Engineer: The starting design is a 122-residue nanobody against a SpoVT-AbrB domain-containing protein from the DPANN group.

Target sequence: MSYESLESLECLLAISDDKGRVVIPSNIRKPLDIVSGSFVELTYLKVENRNEQAQLLPLKESNHLDTQGRFQTSSNTRKYLGLKKGAYFVAVVKKYV

Starting design: QVQLQESGGGLVQPGGSLRLSCSASGSDFVLIQSGWYRQALGKQRELVANIGLVLPPIYIDSVKGRFTISRDNAKNMVYLQMNSLKPEDTAVYFCNAEFLGVGGPSPEGNYWGQGTQVTVSS

Predicted structure:
């Protein structure tokens, strides 16, 4: 059986609750072999204009996913990026070794 | 509402080529990332190739050098060029895409097409 894993994927994510938690969807978790409790790194992107301008920000966060597969963002990052519950953002999701 | 429609599937001999297309209906979106996934009979759906905004395209090992994913942002199209096809590539191929709205009321999120059958038979 061929088992193939990837290192990172770009992903549209959303702040799912008032505590700033983010669900990593299955179409991202499965290819990266991410499970509950995995140590995950997000590198945030800035998307300013339609398709033509996206930049990796010098802003990364790492955390263990909780038992429901959620990533806890820090309040400082949310304040810097202006993210509240329901907000979408773009990040590179990486399985951290 | 965004809808994804795959096309380009079909029956092909081993060693042949097919080009899959994924068309997104709608406007006022940024295509953030897209991927082609495949599901063979009795198997789980697996990622084949992925393309985003900043990273180089990513492929699973079994298709590297044979498949090429590309995107045309002006047309909201994603393509999968499949060369040197093998019987093990036989599957239903699904387009997945994530869009971010850019002004006005627009549905952001993750979307899947209905799939297109690719059959490689000797």
């Amino acid at each position: 059986m061929s088992y193939e894993s990837l290192e990172s994927l770009e992903c549209l994510l959303a702040i799912s609750d008032d505590k700033g938690r983010v669900v990593i969807p299955s179409n991202i978790r499965k290819p990266l072999d991410i499970v509950s409790g995995s140590f995950v790194e997000l590198t945030y992107l800035k998307v300013e204009n339609r398709n033509e301008q996206a930049q990796l920000l010098p802003l990364k966060e790492s955390n263990h996913l909780d038992t429901q597969g959620r990533f806890q963002t820090s309040s400082n990052t949310r304040k810097y990026l202006g993210l509240k519950k329901g907000a979408y953002f773009v990040a590179v999701v990486k399985k951290y070794v | 509402q965004v809808q994804l429609q795959e096309s380009g599937g079909g029956l092909v001999q081993p060693g042949g080529s097919l080009r899959l297309s994924c068309s997104a209906s709608g406007s006022d979106f940024v295509l953030i990332q897209s991927g082609w996934y495949r599901q063979a009979l009795g198997k789980q759906r697996e990622l084949v190739a992925n393309i985003g905004l900043v990273l180089p395209p990513i492929y699973i090992d079994s298709v590297k050098g044979r498949f090429t994913i590309s995107r045309d942002n002006a047309k909201n199209m994603v393509y999968l060029q499949m060369n040197s096809l093998k019987p093990e590539d036989t599957a239903v191929y699904f387009c997945n895409a994530e869009f971010l709205g850019v002004g006005g009321p627009s549905p952001e999120g993750n979307y899947w097409g209905q799939g297109t059958q690719v059959t490689v038979s000797s």

How does it sit?

Analyst: Nothing here is measured in a lab; structures and outcomes alike are computed predictions. Numbering runs sequentially along each chain, without an antibody scheme.

The binder's CDR2 residues Leu53, Val54 and Leu55 make backbone hydrogen bonds to target Glu10, which lies in a strand. Their side chains cover target Leu45, Ala54, Leu56 and Val92. In CDR1, Ile32 rests on target Val90. In CDR3, Glu98 and Leu100 meet target Leu12, while Asn96 joins framework Tyr37 in hydrogen bonding to Asn27 on a target helix.

Engineer: Besides its backbone bond, binder Leu53 packs against target Ala54. Should L53G go into an affinity-maturation round?

Analyst: No; it is predicted to undermine binding severely. No reliable pose emerges, so there are no new contacts to read. Glycine removes the side chain and frees the backbone, which probably unsettles this stretch of CDR2.

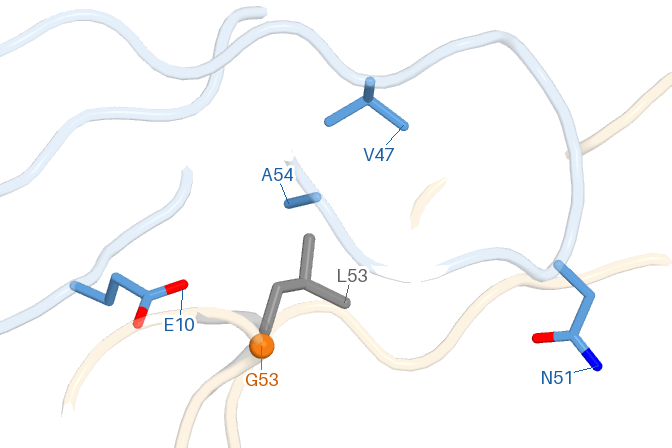
L53G near target Glu10, Val47 and Ala54, with the old side chain gray, the new one orange and target residues blue. The close-ups each come from a single predicted structure, whose polar contacts are dashed; the text goes by what most predictions agree on, which may be fewer bonds.

Engineer: Binder Val30 in CDR1 only grazes target Val47 and Arg50. Is complex formation favoured or disfavoured by V30R?

Analyst: Neither; predicted formation is about the same. Arginine lies against target Val47 and Glu52 and hydrogen bonds to the backbone of target Glu48, Glu52 and Gln53. Those bonds may only repay the cost of immobilising a flexible side chain. Valine stays.

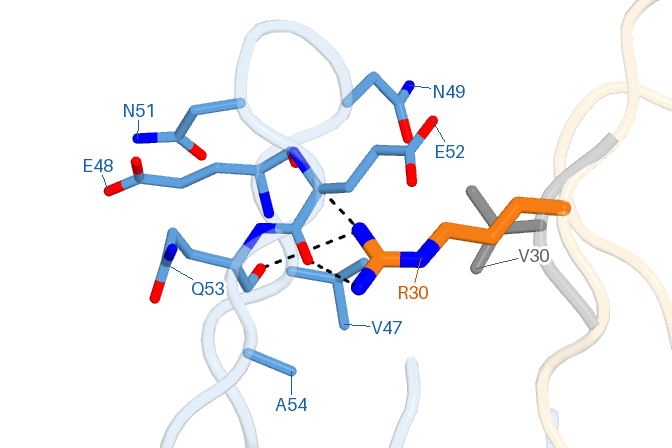
V30R with target Val47, Glu48, Glu52 and Gln53.

Engineer: Next door, binder Phe29 brushes target Arg50. What is the net effect of F29I?

Analyst: No real effect on predicted binding. Isoleucine finds no lasting target contact, though binder Val30 now reaches target Asn49. The ring seems dispensable when another hydrophobic group replaces it. The working design is unchanged.

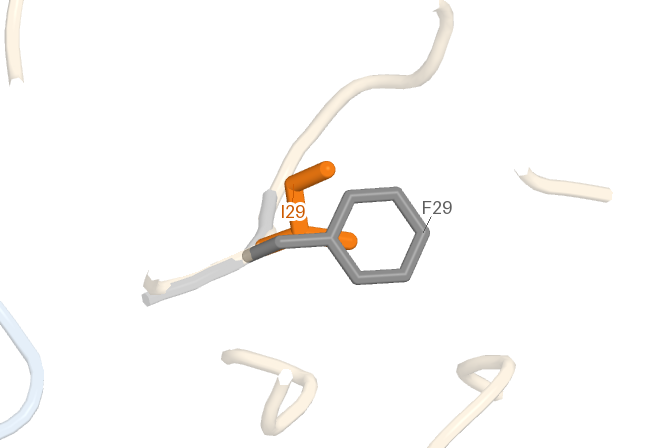
F29I, with no target residue close enough to draw.

Engineer: Binder Phe99 in CDR3 has only a glancing contact with target Leu12. Would F99V be expected to raise or lower binding?

Analyst: Neither, most likely. Valine is just as marginal against that leucine, and small additions elsewhere, including a hydrogen bond from binder Asn110 to target Asn27, bring no advantage. This side chain probably contributes little to the interface, and phenylalanine stays.

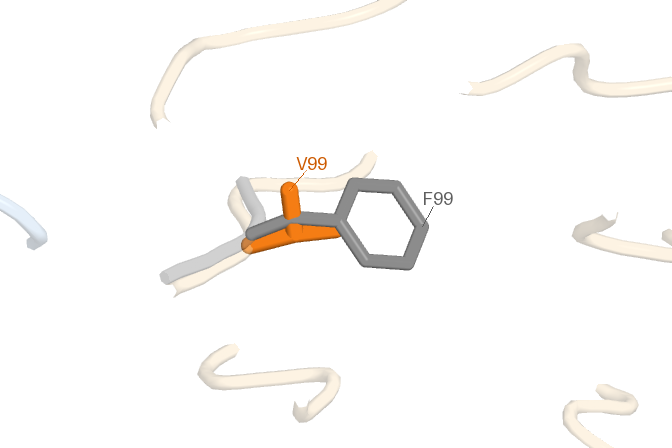
F99V, with no target residue near enough to show.

Engineer: Back to binder Leu53, which lies against target Ala54. Does L53S reduce binding?

Analyst: Yes, the prediction is a reduction. Serine keeps the backbone bond to target Glu10 and adds another hydrogen bond to it, but gives up the packing on alanine. A small polar group seems a poor exchange for hydrophobic cover.

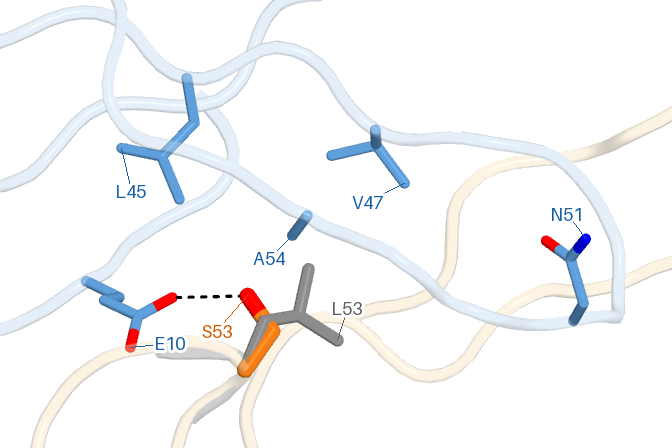
L53S with target Glu10, Leu45, Val47 and Ala54.

Engineer: In the model, does L53H, replacing that same leucine over target Ala54, tighten or loosen the complex?

Analyst: It loosens the modelled complex. Histidine retains the backbone bond, contacts target Ala54 and Glu52, and hydrogen bonds to the latter's backbone. Filling the space is evidently insufficient; the site probably prefers an aliphatic group to a polar ring. Leucine remains.

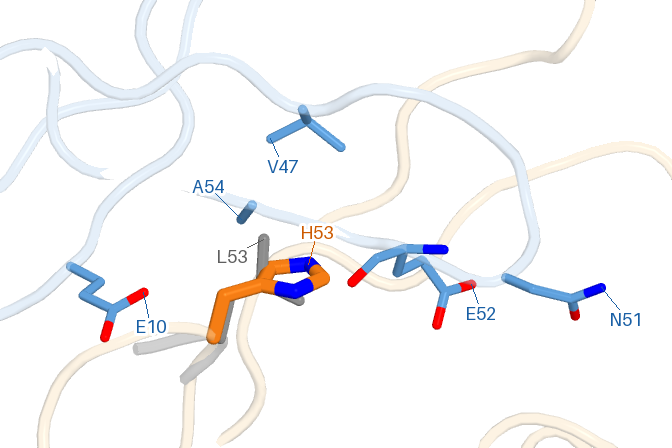
L53H with target Glu10, Glu52 and Ala54.

Engineer: Binder Asn96 hydrogen bonds to target Asn27. Does N96D belong in a maturation round?

Analyst: No; it appears to weaken predicted binding. Aspartate scarcely reaches target Asn27, and binder Tyr37 loses its bond to that residue too. Binder Gln33 and Glu98 also lose packing, while Pro105 picks some up. Asparagine can donate a hydrogen bond and aspartate cannot, and a new charge near binder Glu98 may add strain.

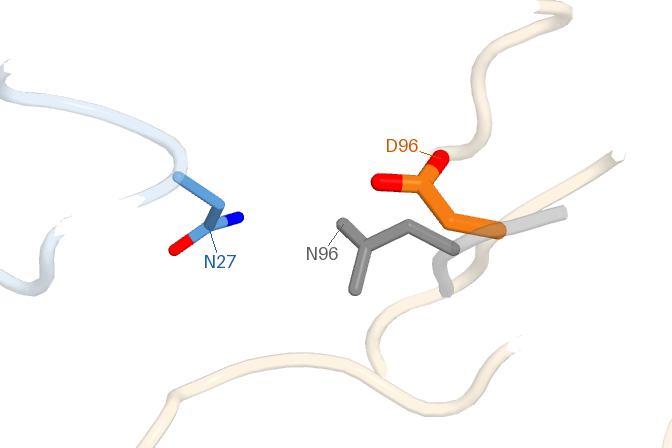
N96D beside target Asn27.

Engineer: Returning to binder Val30, at the fringe of target Val47 and Arg50, does V30E favour complex formation?

Analyst: It is disfavoured in the prediction. Glutamate lies against target Arg50 and bonds to the backbone of target Asn51, while binder Gln33 comes off target Glu10. Since arginine is tolerated here, the trouble may be negative charge near a target segment carrying Glu48 and Glu52.

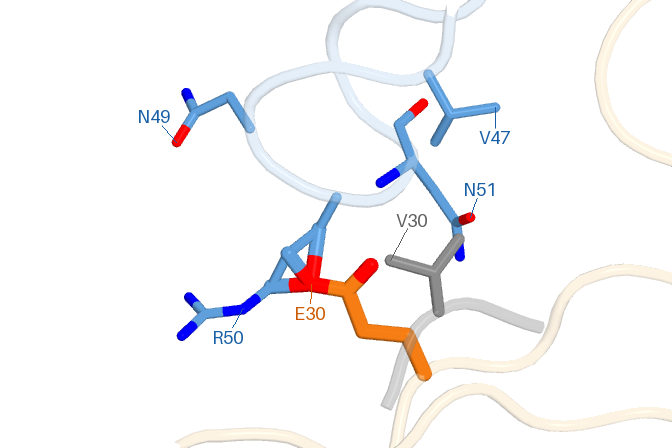
V30E with target Val47, Asn49, Arg50 and Asn51.

Engineer: Binder Leu55 bonds to target Glu10 through the backbone and packs against both it and target Val92. What is the net effect of L55N?

Analyst: A net loss in predicted binding. Asparagine preserves the Glu10 contacts but no longer reaches target Val92. A polar amide is probably a poor partner for that hydrophobic spot, so the starting sequence remains the working design.

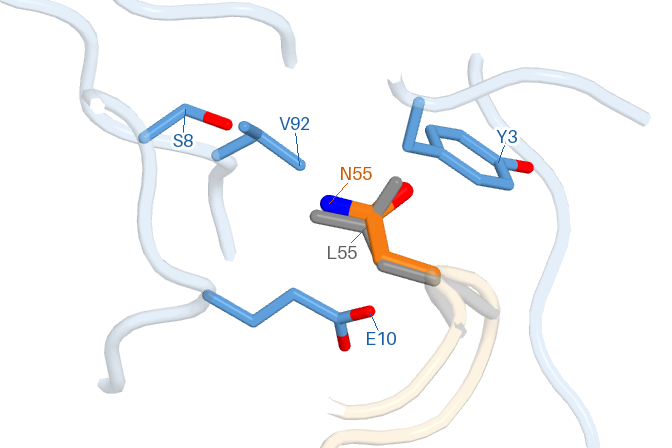
L55N with target Ser8, Glu10 and Val92.

Engineer: Binder Ile58 in CDR2 rests on target Leu6. Is I58W expected to raise or lower binding?

Analyst: Raise it, most likely. Tryptophan keeps the contact with target Leu6, adds target Tyr3 and hydrogen bonds to target Ser5. Binder framework Leu47 also gains packing and a backbone bond with that tyrosine. The broad ring may give the target's N-terminal loop a surface to settle on. I58W enters the working design.

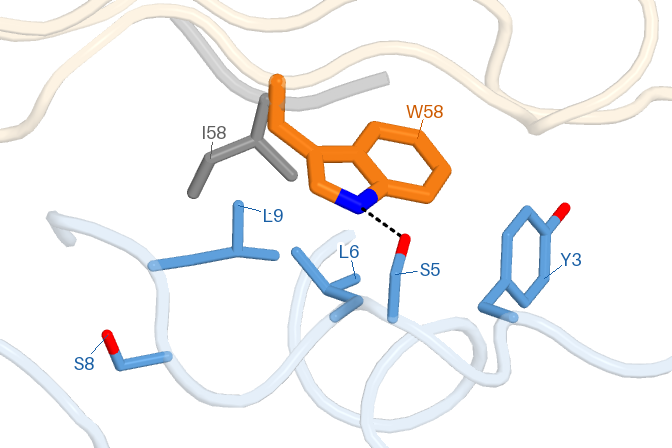
I58W with target Tyr3, Ser5 and Leu6.

Engineer: Binder Gly52, also in CDR2, makes only faint contact with target Glu10. Does G52H reduce binding?

Analyst: Yes, predicted binding falls sharply. Histidine presses against target Leu9 and Glu10, but binder Asn50 loses target Leu9, binder Leu55 loses target Ser8, and binder Trp58 loses its bond to target Ser5. Glycine probably lets CDR2 sit close to the strand, where a ring crowds its neighbours. Glycine stays.

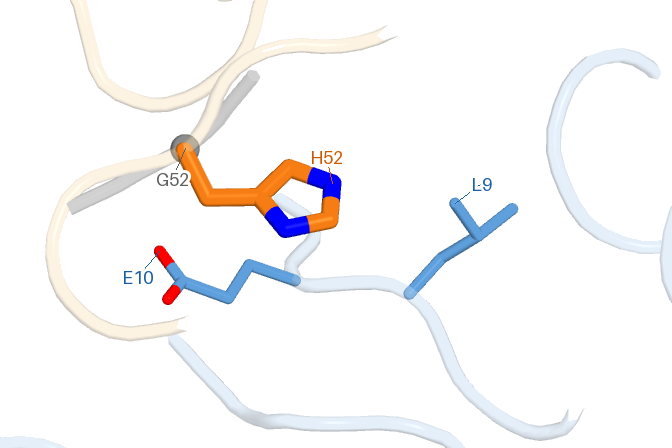
G52H against target Leu9 and Glu10.

Engineer: In the working design, binder Ile32 nestles against target Val47 and Val90. Does I32Y tighten or loosen the modelled complex?

Analyst: It loosens it greatly, and the model cannot place the binder with confidence. Without a dependable structure the cause is a guess, but tyrosine may not fit a space suited to isoleucine.

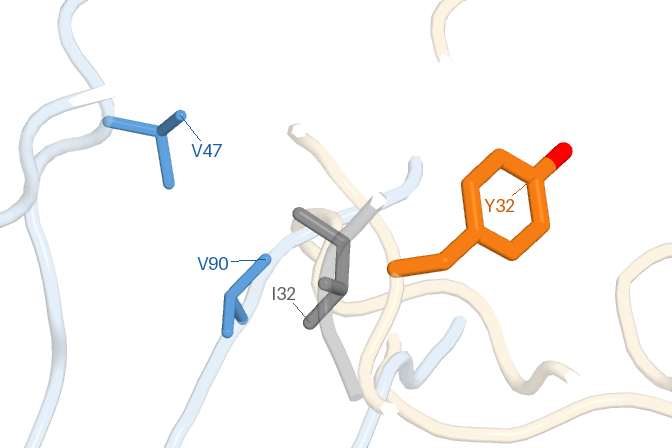
I32Y laid onto the earlier design's pose, with target Val47 and Val90.

Engineer: Binder Phe29 now just skims target Glu52. Should F29R go forward for maturation?

Analyst: No; it is predicted to harm binding badly. Arginine hardly meets that glutamate either, yet the pose shifts. Binder Ile32 leaves target Val47, binder Gln33 leaves target Glu10, and binder Leu47 loses its bond to target Tyr3. Local contacts don't explain this. Given the earlier tolerance of isoleucine, a hydrophobic residue here may support the shape of CDR1.

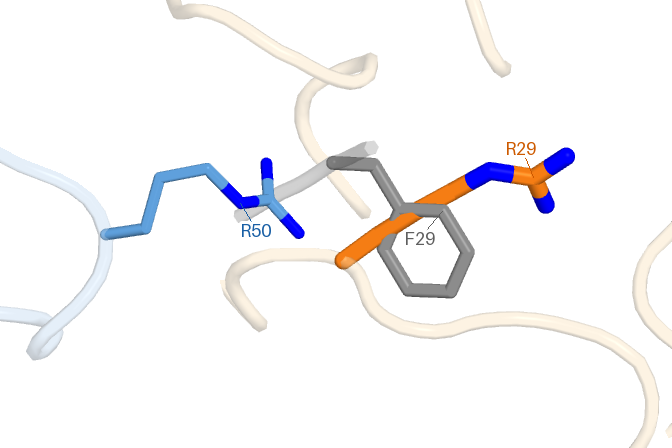
F29R near target Arg50.

Engineer: Binder Leu53 still has its backbone bond to target Glu10 and its contact with target Ala54. Is complex formation favoured or disfavoured by L53I?

Analyst: Neither; computed formation is essentially unaffected. Isoleucine keeps both interactions and also touches target Gln53. Alongside glycine, serine and histidine, this suggests that the position needs aliphatic bulk but accepts different branching. The working design keeps leucine.

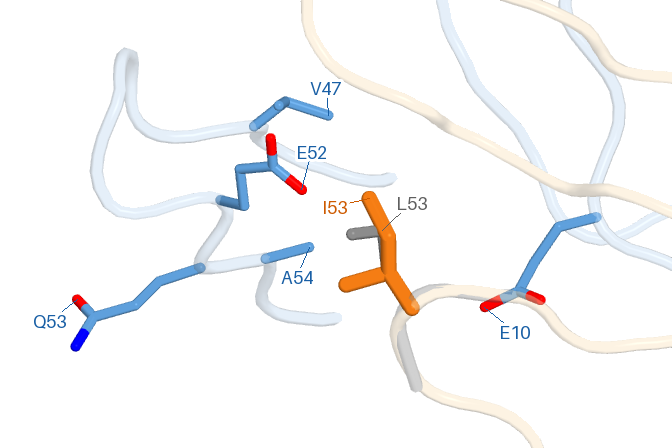
L53I with target Glu10, Gln53 and Ala54.

Engineer: Binder Glu98 lies against target Leu12 and hydrogen bonds to its backbone. What is the net effect of E98Q?

Analyst: A net gain in predicted binding. Glutamine keeps both interactions, while binder Ile32 gains contact with target Leu12 and framework Trp112 with target Asn27. The amide has the same reach without the charge, which probably makes it easier to bury beside a leucine. E98Q joins I58W in the working design.

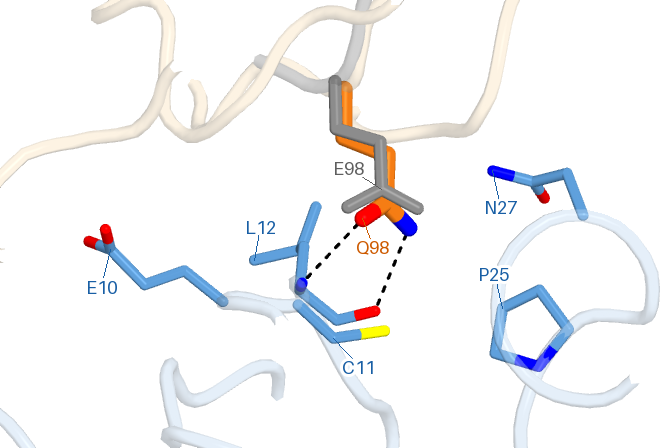
E98Q with target Cys11, Leu12 and Asn27.

Engineer: Binder Ile32 now touches target Leu12, Val47 and Val90. Would I32L be expected to raise or lower binding?

Analyst: Lower it, and by a lot. Leucine touches the same residues, so the immediate contacts don't account for the drop. Farther off, binder Glu46 and Leu47 lose target Met1 and Tyr3. With tyrosine also faring badly, isoleucine's particular shape may matter for seating the binder, and it stays.

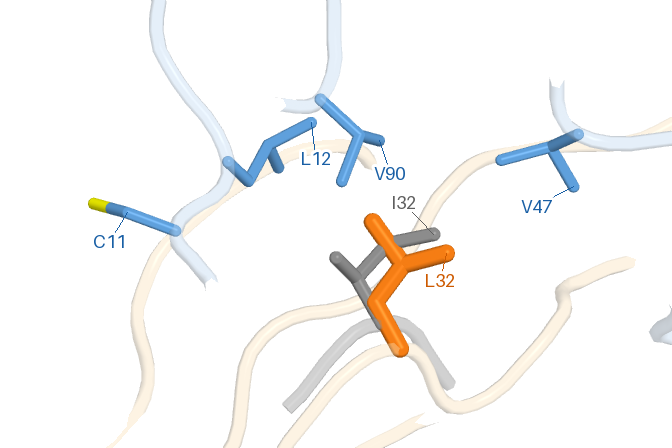
I32L among target Leu12, Val47 and Val90.

Engineer: Binder Trp58 contacts target Tyr3 and Leu6 and bonds to target Ser5. Does W58Y reduce binding?

Analyst: No, predicted binding holds. Yet tyrosine keeps no consistent target contact, and binder Glu46 and Leu47 also release the target's N-terminus. That cautions against crediting tryptophan's gain to those contacts alone. An aromatic residue may help here in a way the contacts don't reveal. Tryptophan is retained.

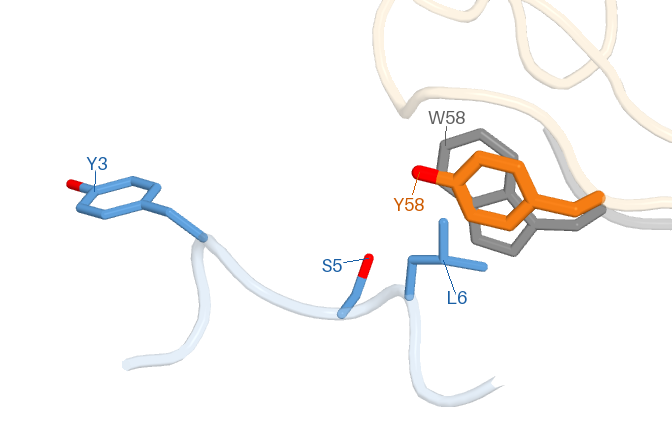
W58Y with target Tyr3, Ser5 and Leu6.

Engineer: Binder Gln98 packs against target Leu12 and bonds to its backbone. In the model, does Q98W tighten or loosen the complex?

Analyst: It loosens the modelled complex greatly. Tryptophan spreads over target Cys11, Leu12, Pro25 and Ile28 but forfeits the backbone bond. Binder Ile32, Asn73 and Val102 lose contact with target Leu12, Glu52 and Asn49, respectively. The ring probably displaces its surroundings while leaving a backbone group without its partner. Glutamine stays.

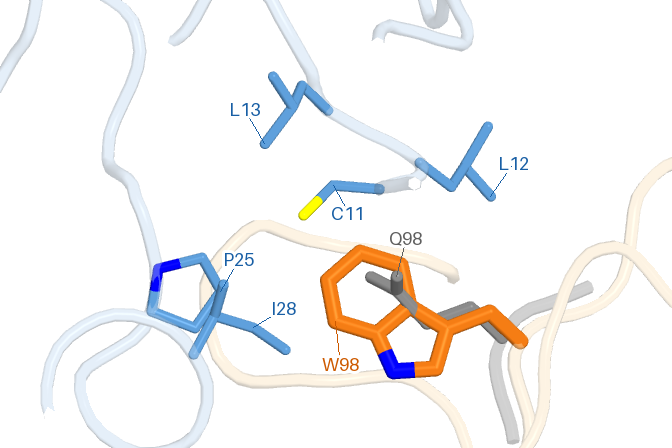
Q98W with target Cys11, Leu12, Pro25 and Ile28.

Engineer: Which design is best overall?

Analyst: The one with the substitutions I58W and E98Q. It is predicted to bind far better than the start, with a confidently modelled interface.

Final design: QVQLQESGGGLVQPGGSLRLSCSASGSDFVLIQSGWYRQALGKQRELVANIGLVLPPWYIDSVKGRFTISRDNAKNMVYLQMNSLKPEDTAVYFCNAQFLGVGGPSPEGNYWGQGTQVTVSS

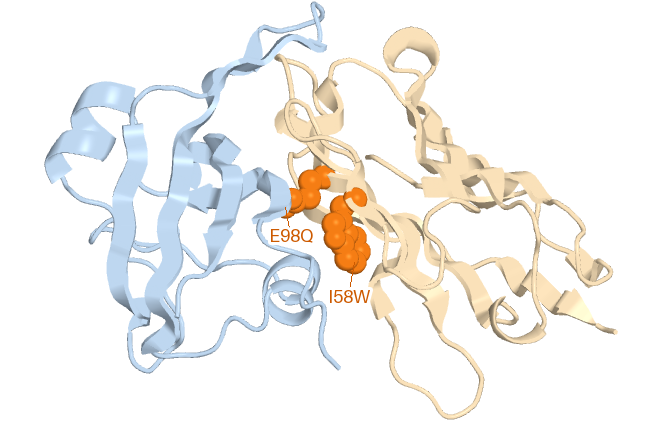
The whole final complex, target pale blue and binder pale orange, with the side chains changed by I58W and E98Q as orange spheres.

Engineer: What does this target want from a binder?

Analyst: The predictions favour a CDR2 that lies close along the target's Glu10 strand, held by backbone bonds from binder residues 53 to 55. That goes with glycine at binder position 52, leucine or isoleucine at 53, and a hydrophobic side chain at 55 to reach target Val92. At binder position 58 they favour tryptophan, with tyrosine about equal.

Around target Leu12, Val47 and Val90, they favour isoleucine specifically at binder position 32. Neutral amides suit binder positions 96 and 98: asparagine facing target Asn27, and glutamine bonding to the backbone of target Leu12. Binder positions 29 and 99 accept smaller hydrophobic residues, and 30 tolerates arginine.

On the binder, the predictions argue against negative charge at 30, 96 and 98, arginine at 29, glycine at 53, polar replacements at 53 and 55, and bulky rings at 32, 52 and 98. Extra contacts alone are a poor guide, since several substitutions add them and still weaken predicted binding.